Substitutions in a nanobody against a DUF3024 domain protein

The starting design is a 126-residue nanobody modelled against the DUF3024 domain-containing protein of Spirochaetae bacterium HGW-Spirochaetae-6. All structures and outcomes here are computed rather than measured.

Target: MPFNDIEKFKYEKIADKFLEKRRPPIHIRNKLDISYKIIDTSIEIYEIRPSWRDEKEILETPVAKAKFIKKTKTWKIYWQRADLKWHKYDPNPEVQLLDDFFKIVDEDKNCCFWG

Starting design: QVQLVESGGGLVQAGDSLRLSCAASGRTSFLFAMAWFRQAPGKEREFVAAIRRKSDATYYADSVRGRFTISKDNAKNTVNLRMNSLKSEDTAIYYCAARVGGAREPPENTREYFYWGQGTQVTVSS

Modelled complex:
Amino acid sequence: MPFNDIEKFKYEKIADKFLEKRRPPIHIRNKLDISYKIIDTSIEIYEIRPSWRDEKEILETPVAKAKFIKKTKTWKIYWQRADLKWHKYDPNPEVQLLDDFFKIVDEDKNCCFWG
Amino acid sequence: QVQLVESGGGLVQAGDSLRLSCAASGRTSFLFAMAWFRQAPGKEREFVAAIRRKSDATYYADSVRGRFTISKDNAKNTVNLRMNSLKSEDTAIYYCAARVGGAREPPENTREYFYWGQGTQVTVSS
């Protein structure tokens, strides 16, 4: 079951606050931007930039994913490794608040999400 | 709008120490890292050191590891480079740079740095 409209609005507000902090100024965004997508019961963060090989090709690089678990009402955290698959974020695999997911991604203490 | 200003360069003798400072102004909340690069005459700009803004992770070029220390003061919005045991081959213009993208690119990749200072000259005489 995807999020209902009330849930989606709540989570979008939290994600938008993260973007407010992390997005570069408008004049840089054609070179590098940050976005998120809500997919089913997950929120995925992407870094967006043109390919340095072909500037007409836009690359969306996955950064982090939070998946809501309805049974526990918690969020599981994933990151993408070199195999381009989502892997559990072992240093802190689950949080109760979506705000904590964004804080963990922003700080990136283990250099997993952003390198 | 982000402006980076370096200071602390000068003429020193081999074996001396020197401390460079970089002050950032403007909105910096979106920056991932600050770094020092250097460029000697006739050479390509080379990576020296980098420090993450939100964590304490640091990175060093092999040529300076153990001699140089990068640090930050978030309250003053500054990044510093303490350079010990200076050698003549450390002579260069030192540039402060700010990294915007994180996309798992190496810290030495200059394409990741969208803001650069004007540089400060360091000259190490024999």
């Amino acid at each position: 079951m995807p999020f209902n409209d009330i849930e989606k609005f709540k989570y979008e507000k939290i994600a938008d606050k993260f973007l407010e902090k992390r997005r570069p100024p408008i004049h840089i965004r054609n070179k590098l931007d940050i976005s998120y997508k809500i997919i089913d019961t997950s929120i995925e963060i992407y870094e967006i930039r043109p390919s340095w090989r072909d500037e007409k090709e836009i690359l969306e690089t996955p950064v982090a994913k939070a998946k809501f678990i309805k049974k526990t009402k918690t969020w599981k955290i994933y990151w993408q490794r070199a195999d381009l698959k989502w892997h559990k974020y072992d240093p802190n695999p689950e949080v109760q608040l979506l705000d904590d997911f964004f804080k963990i991604v922003d700080e990136d203490k283990n250099c997993c999400f952003w390198g | 709008q982000v402006q980076l200003v370096e200071s602390g360069g000068g003429l020193v003798q081999a074996g001396d120490s020197l401390r460079l400072s970089c002050a950032a102004s403007g909105r910096t909340s979106f920056l991932f890292a600050m770094a020092w690069f250097r460029q000697a005459p006739g050479k390509e700009r080379e990576f020296v050191a980098a420090i993450r803004r939100k964590s304490d992770a640091t990175y060093y070029a092999d040529s300076v590891r153990g001699r140089f220390t990068i640090s930050k003061d978030n309250a003053k919005n500054t990044v510093n480079l303490r350079m010990n045991s200076l050698k003549s081959e450390d002579t260069a213009i030192y540039y402060c740079a700010a990294r915007v993208g994180g996309a798992r690119e190496p810290p030495e990749n200059t394409r990741e740095y969208f803001y650069w200072g004007q540089g400060t000259q360091v000259t190490v005489s024999s």

Numbering runs sequentially along each chain, without an antibody scheme. In CDR1, Phe30 rests on target Arg22, Pro24 and Pro25. In CDR2, Arg52 and Lys54 form salt bridges with target Asp108 and Asp106. The CDR3 backbone hydrogen-bonds to target Glu47 and Trp114, while the loop's later side chains reach target Ile28, Arg49 and Trp52. Each variant is made from the baseline, the best design so far, and compared with it.

The first variant combines R104L and Y115G. Binder Arg104 hydrogen-bonds to the backbone of target Gln80 and Trp114, and Tyr115 lies against target Ile28. The pair is predicted to be highly detrimental to binding. No reliable pose emerges, so neither substitution can be singled out.

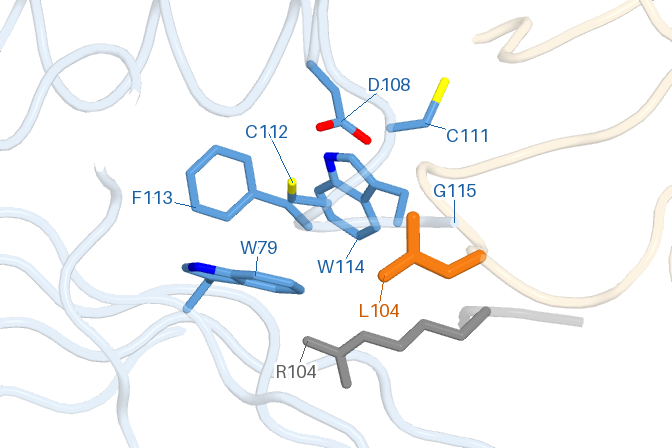
R104L overlaid on the earlier pose near target Phe113 and Trp114, with the old side chain gray, the new one orange and target residues blue. These views use one predicted model apiece and draw its polar contacts as dashes; a bond that most other predictions lack is treated as absent in the text.

Next come S55D and R111Y. Binder Ser55 grazes target Glu107, Asp108 and Lys109, and Arg111 leans on target Trp52. If tested, this variant should come out far behind the baseline. Its placement is uncertain, though an aspartate beside two target acids could be repelled.

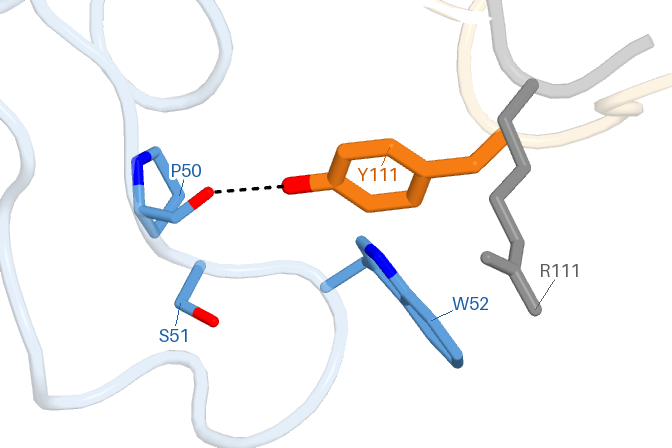
R111Y beside target Pro50, Ser51 and Trp52.

F30W and R111V alter the binder's contacts with target Arg22, Pro24 and Pro25 and with target Trp52, respectively. We'd expect binding to be much weaker than the baseline's. There is no dependable pose from which to read a cause.

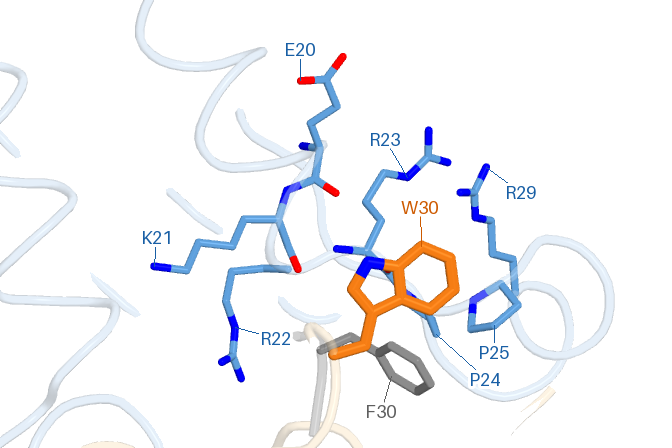
F30W overlaid on the earlier pose near target Arg22, Pro24 and Pro25.

E105R and P107M replace two CDR3 residues that have no lasting contact with the target. If we introduce them, the prediction is tighter binding, and both join the baseline. Arg105 lies against target Arg49 despite their like charges, and Met107 brushes target Gly115. Binder Ala103 trades a backbone hydrogen bond with target Trp114 for packing. These contacts do not readily explain the gain.

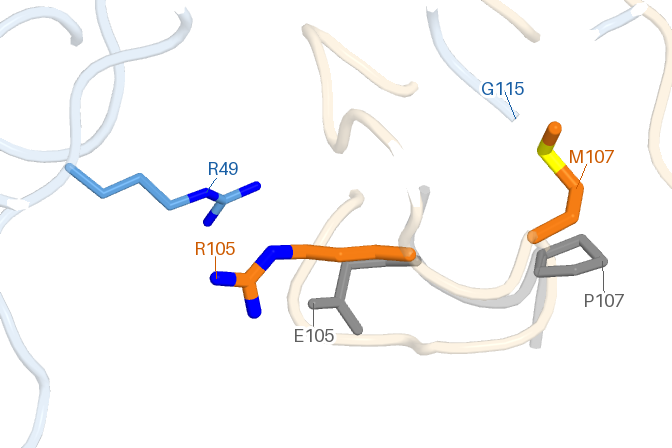
E105R and P107M with target Arg49 and Gly115.

E112Y replaces the CDR3 glutamate that forms a salt bridge with target Arg49. In this binder it improves predicted binding and is carried forward. Tyr112 hydrogen-bonds to target Arg49 and settles against target Leu32 and Trp52. The ring probably helps by covering nonpolar surface while its hydroxyl preserves a polar link.

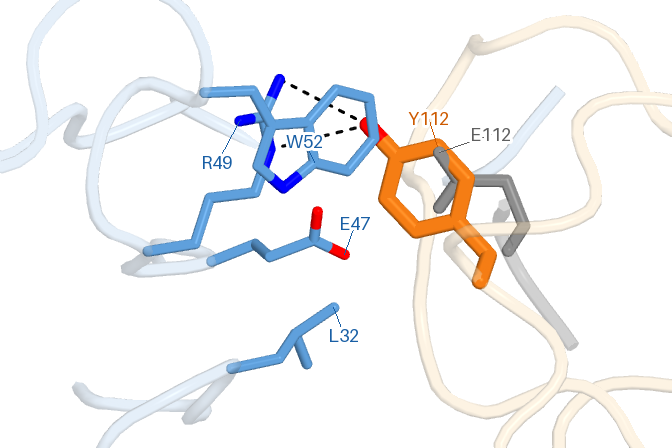
E112Y among target Leu32, Arg49 and Trp52.

S55P changes the binder serine near target residues 107 to 109, while Y112E removes the new ring from target Leu32, Arg49 and Trp52. The computed consequence for complex formation is a loss. Pro55 contacts target Asp108, Lys109 and Cys111, and Glu112 restores its salt bridge, but CDR1 loses contacts with target Lys21 and Arg22. Undoing the tyrosine likely contributes.

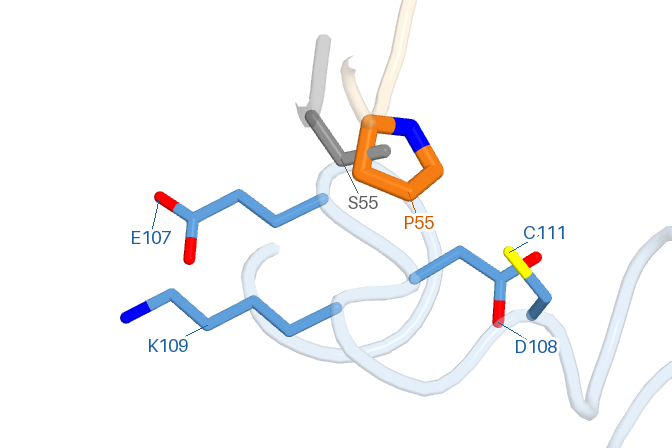
S55P near target Asp108, Lys109 and Cys111.

F30S shrinks the CDR1 side chain covering target Arg22, Pro24 and Pro25. Applied to this binder, it is predicted to harm binding. Serine only skims that stretch, which suggests that the prolines need a broad nonpolar partner.

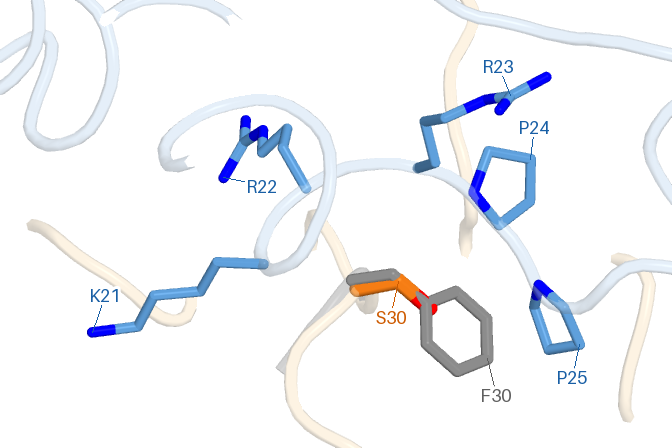
F30S facing target Lys21 through Pro25.

Y112D puts a short acid where the binder's tyrosine meets target Leu32, Arg49 and Trp52. In a test, it should fall behind the baseline. Asp112 forms a salt bridge with target Arg49, but the ring's packing disappears, as do hydrogen bonds from binder Tyr59 and Arg104. Both acids trail tyrosine here, so charge pairing appears less valuable than the ring.

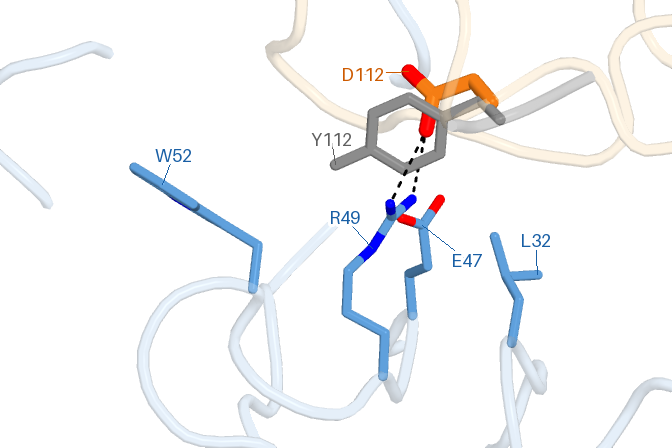
Y112D among target Leu32, Arg49 and Trp52.

F30I comes with R104G. Binder Phe30 covers the target's proline patch, and Arg104 now hydrogen-bonds to the backbone of target Pro62, Phe113 and Trp114. We'd expect far weaker binding than the baseline's. Ile30 retains only target Pro25, and Gly104 scarcely reaches target Trp114 and Gly115. Reduced packing and a more flexible CDR3 may both contribute.

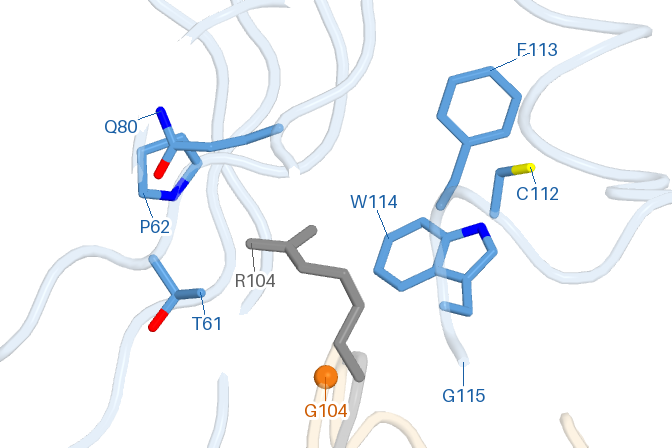
R104G near target Pro62, Phe113 and Trp114.

F114L replaces the CDR3 ring resting on target Ile28 and Lys31. With it, the model shows looser binding. Leu114 makes only glancing contact with target Ile28, so hydrophobicity without the ring's reach seems insufficient.

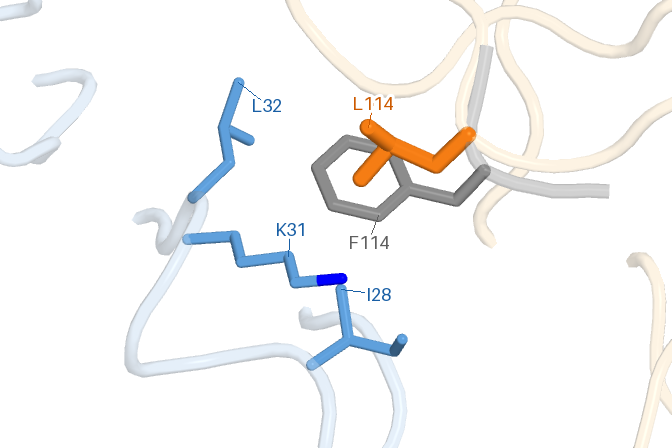
F114L beside target Ile28, Lys31 and Leu32.

A57V and Y59L both lie in CDR2, where Ala57 grazes target Cys111 and Tyr59 hydrogen-bonds to the backbone of target Gly115. Together they impair predicted binding. Val57 fits against the cysteine, but Leu59 has no stable contact, and binder Arg104 loses its bond to target Phe113. The lost hydrogen bonds may outweigh the added packing.

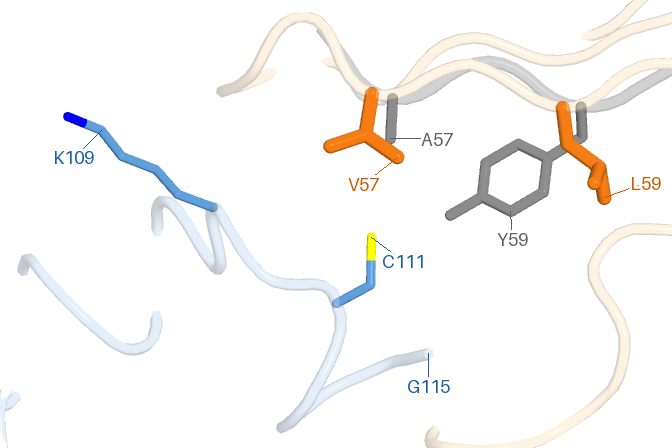
A57V and Y59L with target Lys109, Cys111 and Gly115.

S55N lengthens the CDR2 side chain that lightly touches target Glu107, Asp108 and Lys109. The modelled result is a gain, and Asn55 enters the baseline. It hydrogen-bonds to the backbone of target Glu107 and Asp108. The neutral amide apparently spans a gap that serine cannot, without adding charge beside the acids.

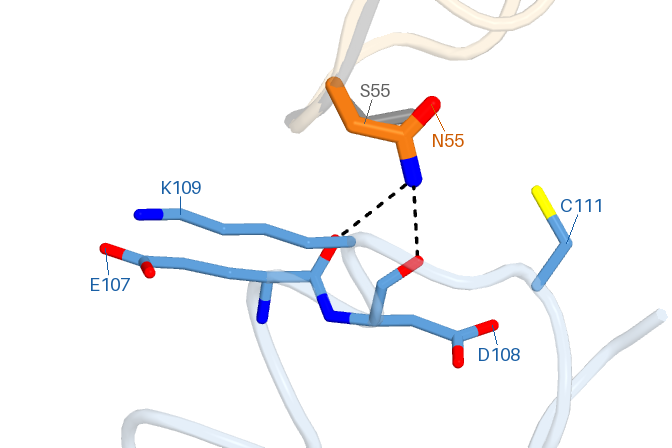
S55N near target Glu107, Asp108 and Lys109.

R111M and F114P change CDR3, where Arg111 meets target Trp52 and Phe114 covers target Ile28, Lys31 and Leu32. The combination is predicted to be detrimental to binding. Met111 hardly reaches the tryptophan, and Pro114 keeps only target Ile28. As with F114L, losing the ring is a plausible cause, though methionine may share the cost.

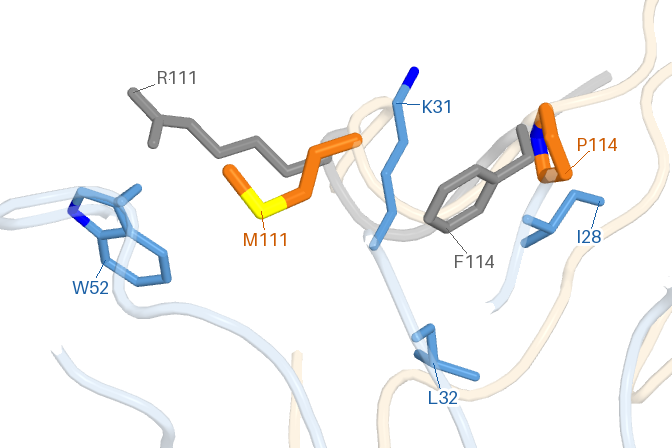
R111M and F114P with target Ile28, Lys31, Leu32 and Trp52.

K54R exchanges the CDR2 lysine that pairs with target Asp106 and touches target Glu107. If tested, it should come out about level with the baseline, so lysine stays. Arg54 keeps the salt bridge and remains close to the positive target Lys21 and Arg22, probably leaving the charge balance unchanged.

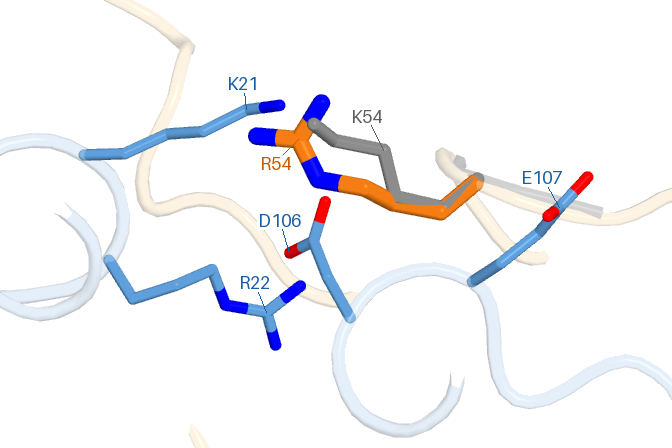
K54R among target Lys21, Arg22, Asp106 and Glu107.

F32W and G101T enlarge a CDR1 residue lying on target Trp114 and a CDR3 glycine just reaching target Leu32 and Glu47. We'd expect weaker binding than the baseline's. Trp32 still meets target Trp114 and Thr101 presses on target Leu32, but binder Arg104 loses its bond to target Pro62. The added bulk may shift CDR3.

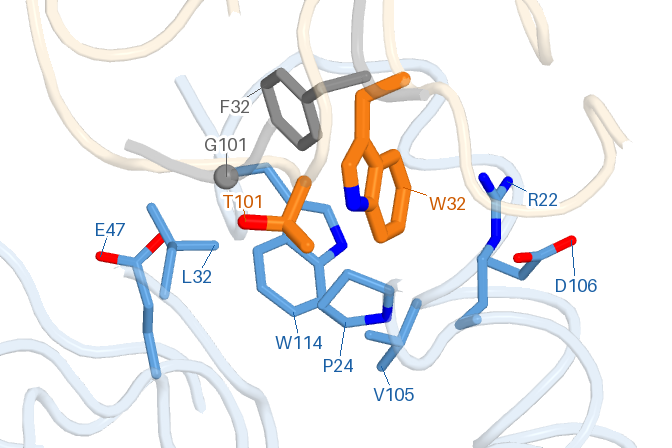
F32W and G101T near target Leu32, Glu47 and Trp114.

R111Y, now alone, replaces the binder arginine against target Trp52. If we introduce it, predicted binding holds roughly steady, and the baseline stands. Tyr111 hydrogen-bonds to the backbone of target Lys31 and rests on target Arg49, perhaps offsetting binder Tyr112's lost contact with target Trp52. This casts suspicion on S55D in the earlier pair, although the baseline has since changed.

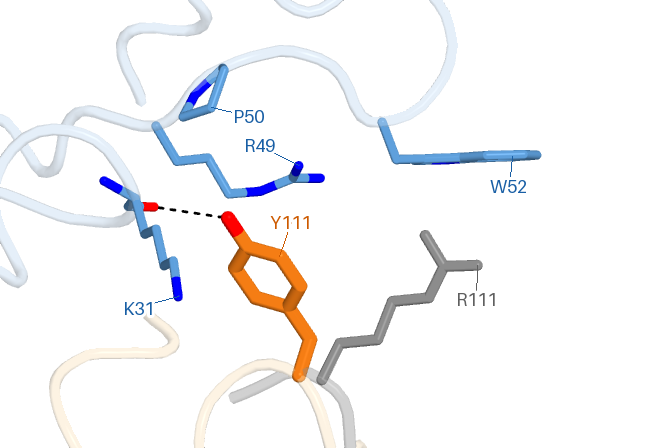
R111Y among target Lys31, Arg49 and Trp52.

A103Q extends a CDR3 alanine that touches target Trp114 and bonds through its backbone to target Glu47. It has little effect on computed binding and is not kept. Gln103 adds hydrogen bonds to target Arg49, Thr61, Pro62 and Phe113, while binder Tyr59, Arg104 and Tyr112 give up contacts. The gains and losses seem to cancel.

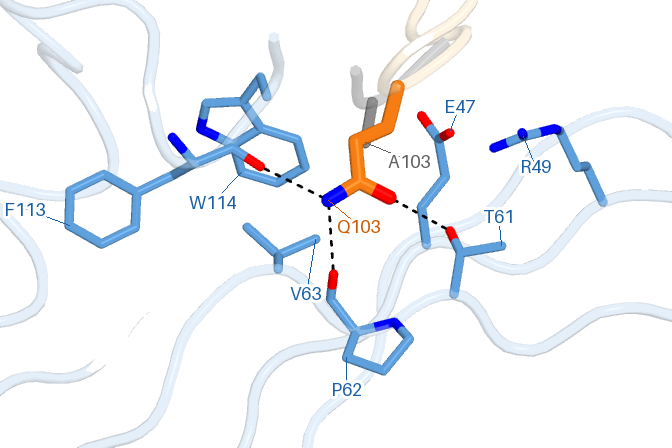
A103Q near target Glu47, Thr61, Pro62 and Phe113.

F30Y adds a hydroxyl to the binder ring on target Arg22, Pro24 and Pro25. The predicted consequence is no appreciable difference, and phenylalanine remains. Tyr30 covers the same patch plus target Arg23, suggesting that the shared ring does the work.

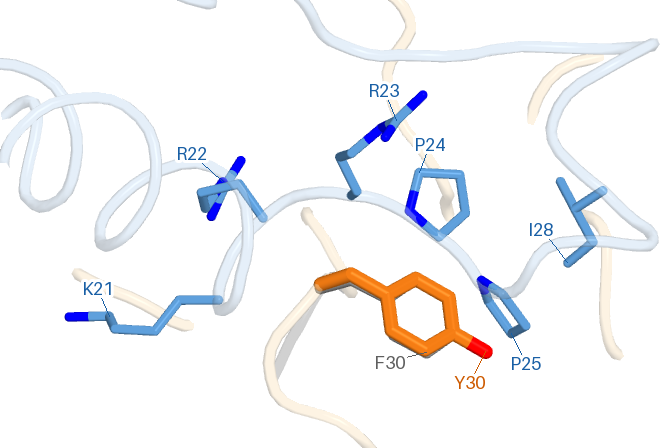
F30Y facing target Arg22, Arg23, Pro24 and Pro25.

The best design overall carries S55N, E105R, P107M and E112Y. It is predicted to bind far better than the start, with a confidently modelled interface.

Final design: QVQLVESGGGLVQAGDSLRLSCAASGRTSFLFAMAWFRQAPGKEREFVAAIRRKNDATYYADSVRGRFTISKDNAKNTVNLRMNSLKSEDTAIYYCAARVGGARRPMENTRYYFYWGQGTQVTVSS

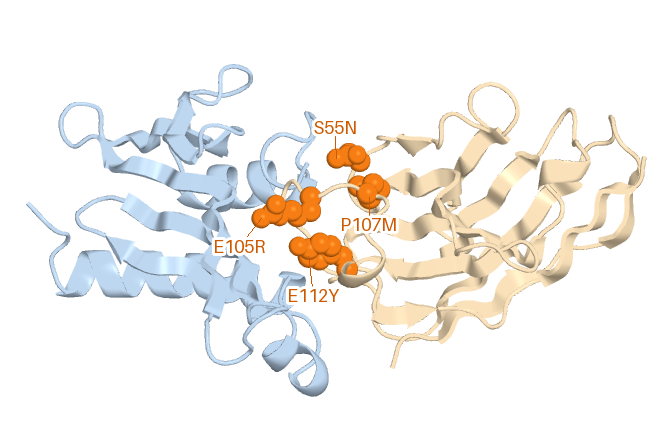
The final complex, with the target pale blue, the binder pale orange and the substituted side chains as orange spheres.

The predictions favor aromatic rings on this target's nonpolar patches: phenylalanine or tyrosine at binder position 30 over target Pro24 and Pro25, tyrosine at 112 by target Leu32 and Arg49, and phenylalanine at 114 against target Ile28 and Lys31. Along the target's acidic stretch from Asp106 to Asp108, they favor a neutral amide at binder position 55 and accept lysine or arginine at 54, beside the unchanged Arg52. Binder Arg105 and Met107 are supported only as a pair. Binder Arg104 and Tyr59, which bond to the target backbone, look worth keeping, though each is only changed alongside another residue.

The predictions argue against shrinking the rings at binder positions 30 and 114, placing an acid at 112 or probably at 55, and enlarging 32 and 101 together. Binder positions 103 and 111 tolerate glutamine and tyrosine respectively, but their new contacts displace existing ones and bring no predicted gain.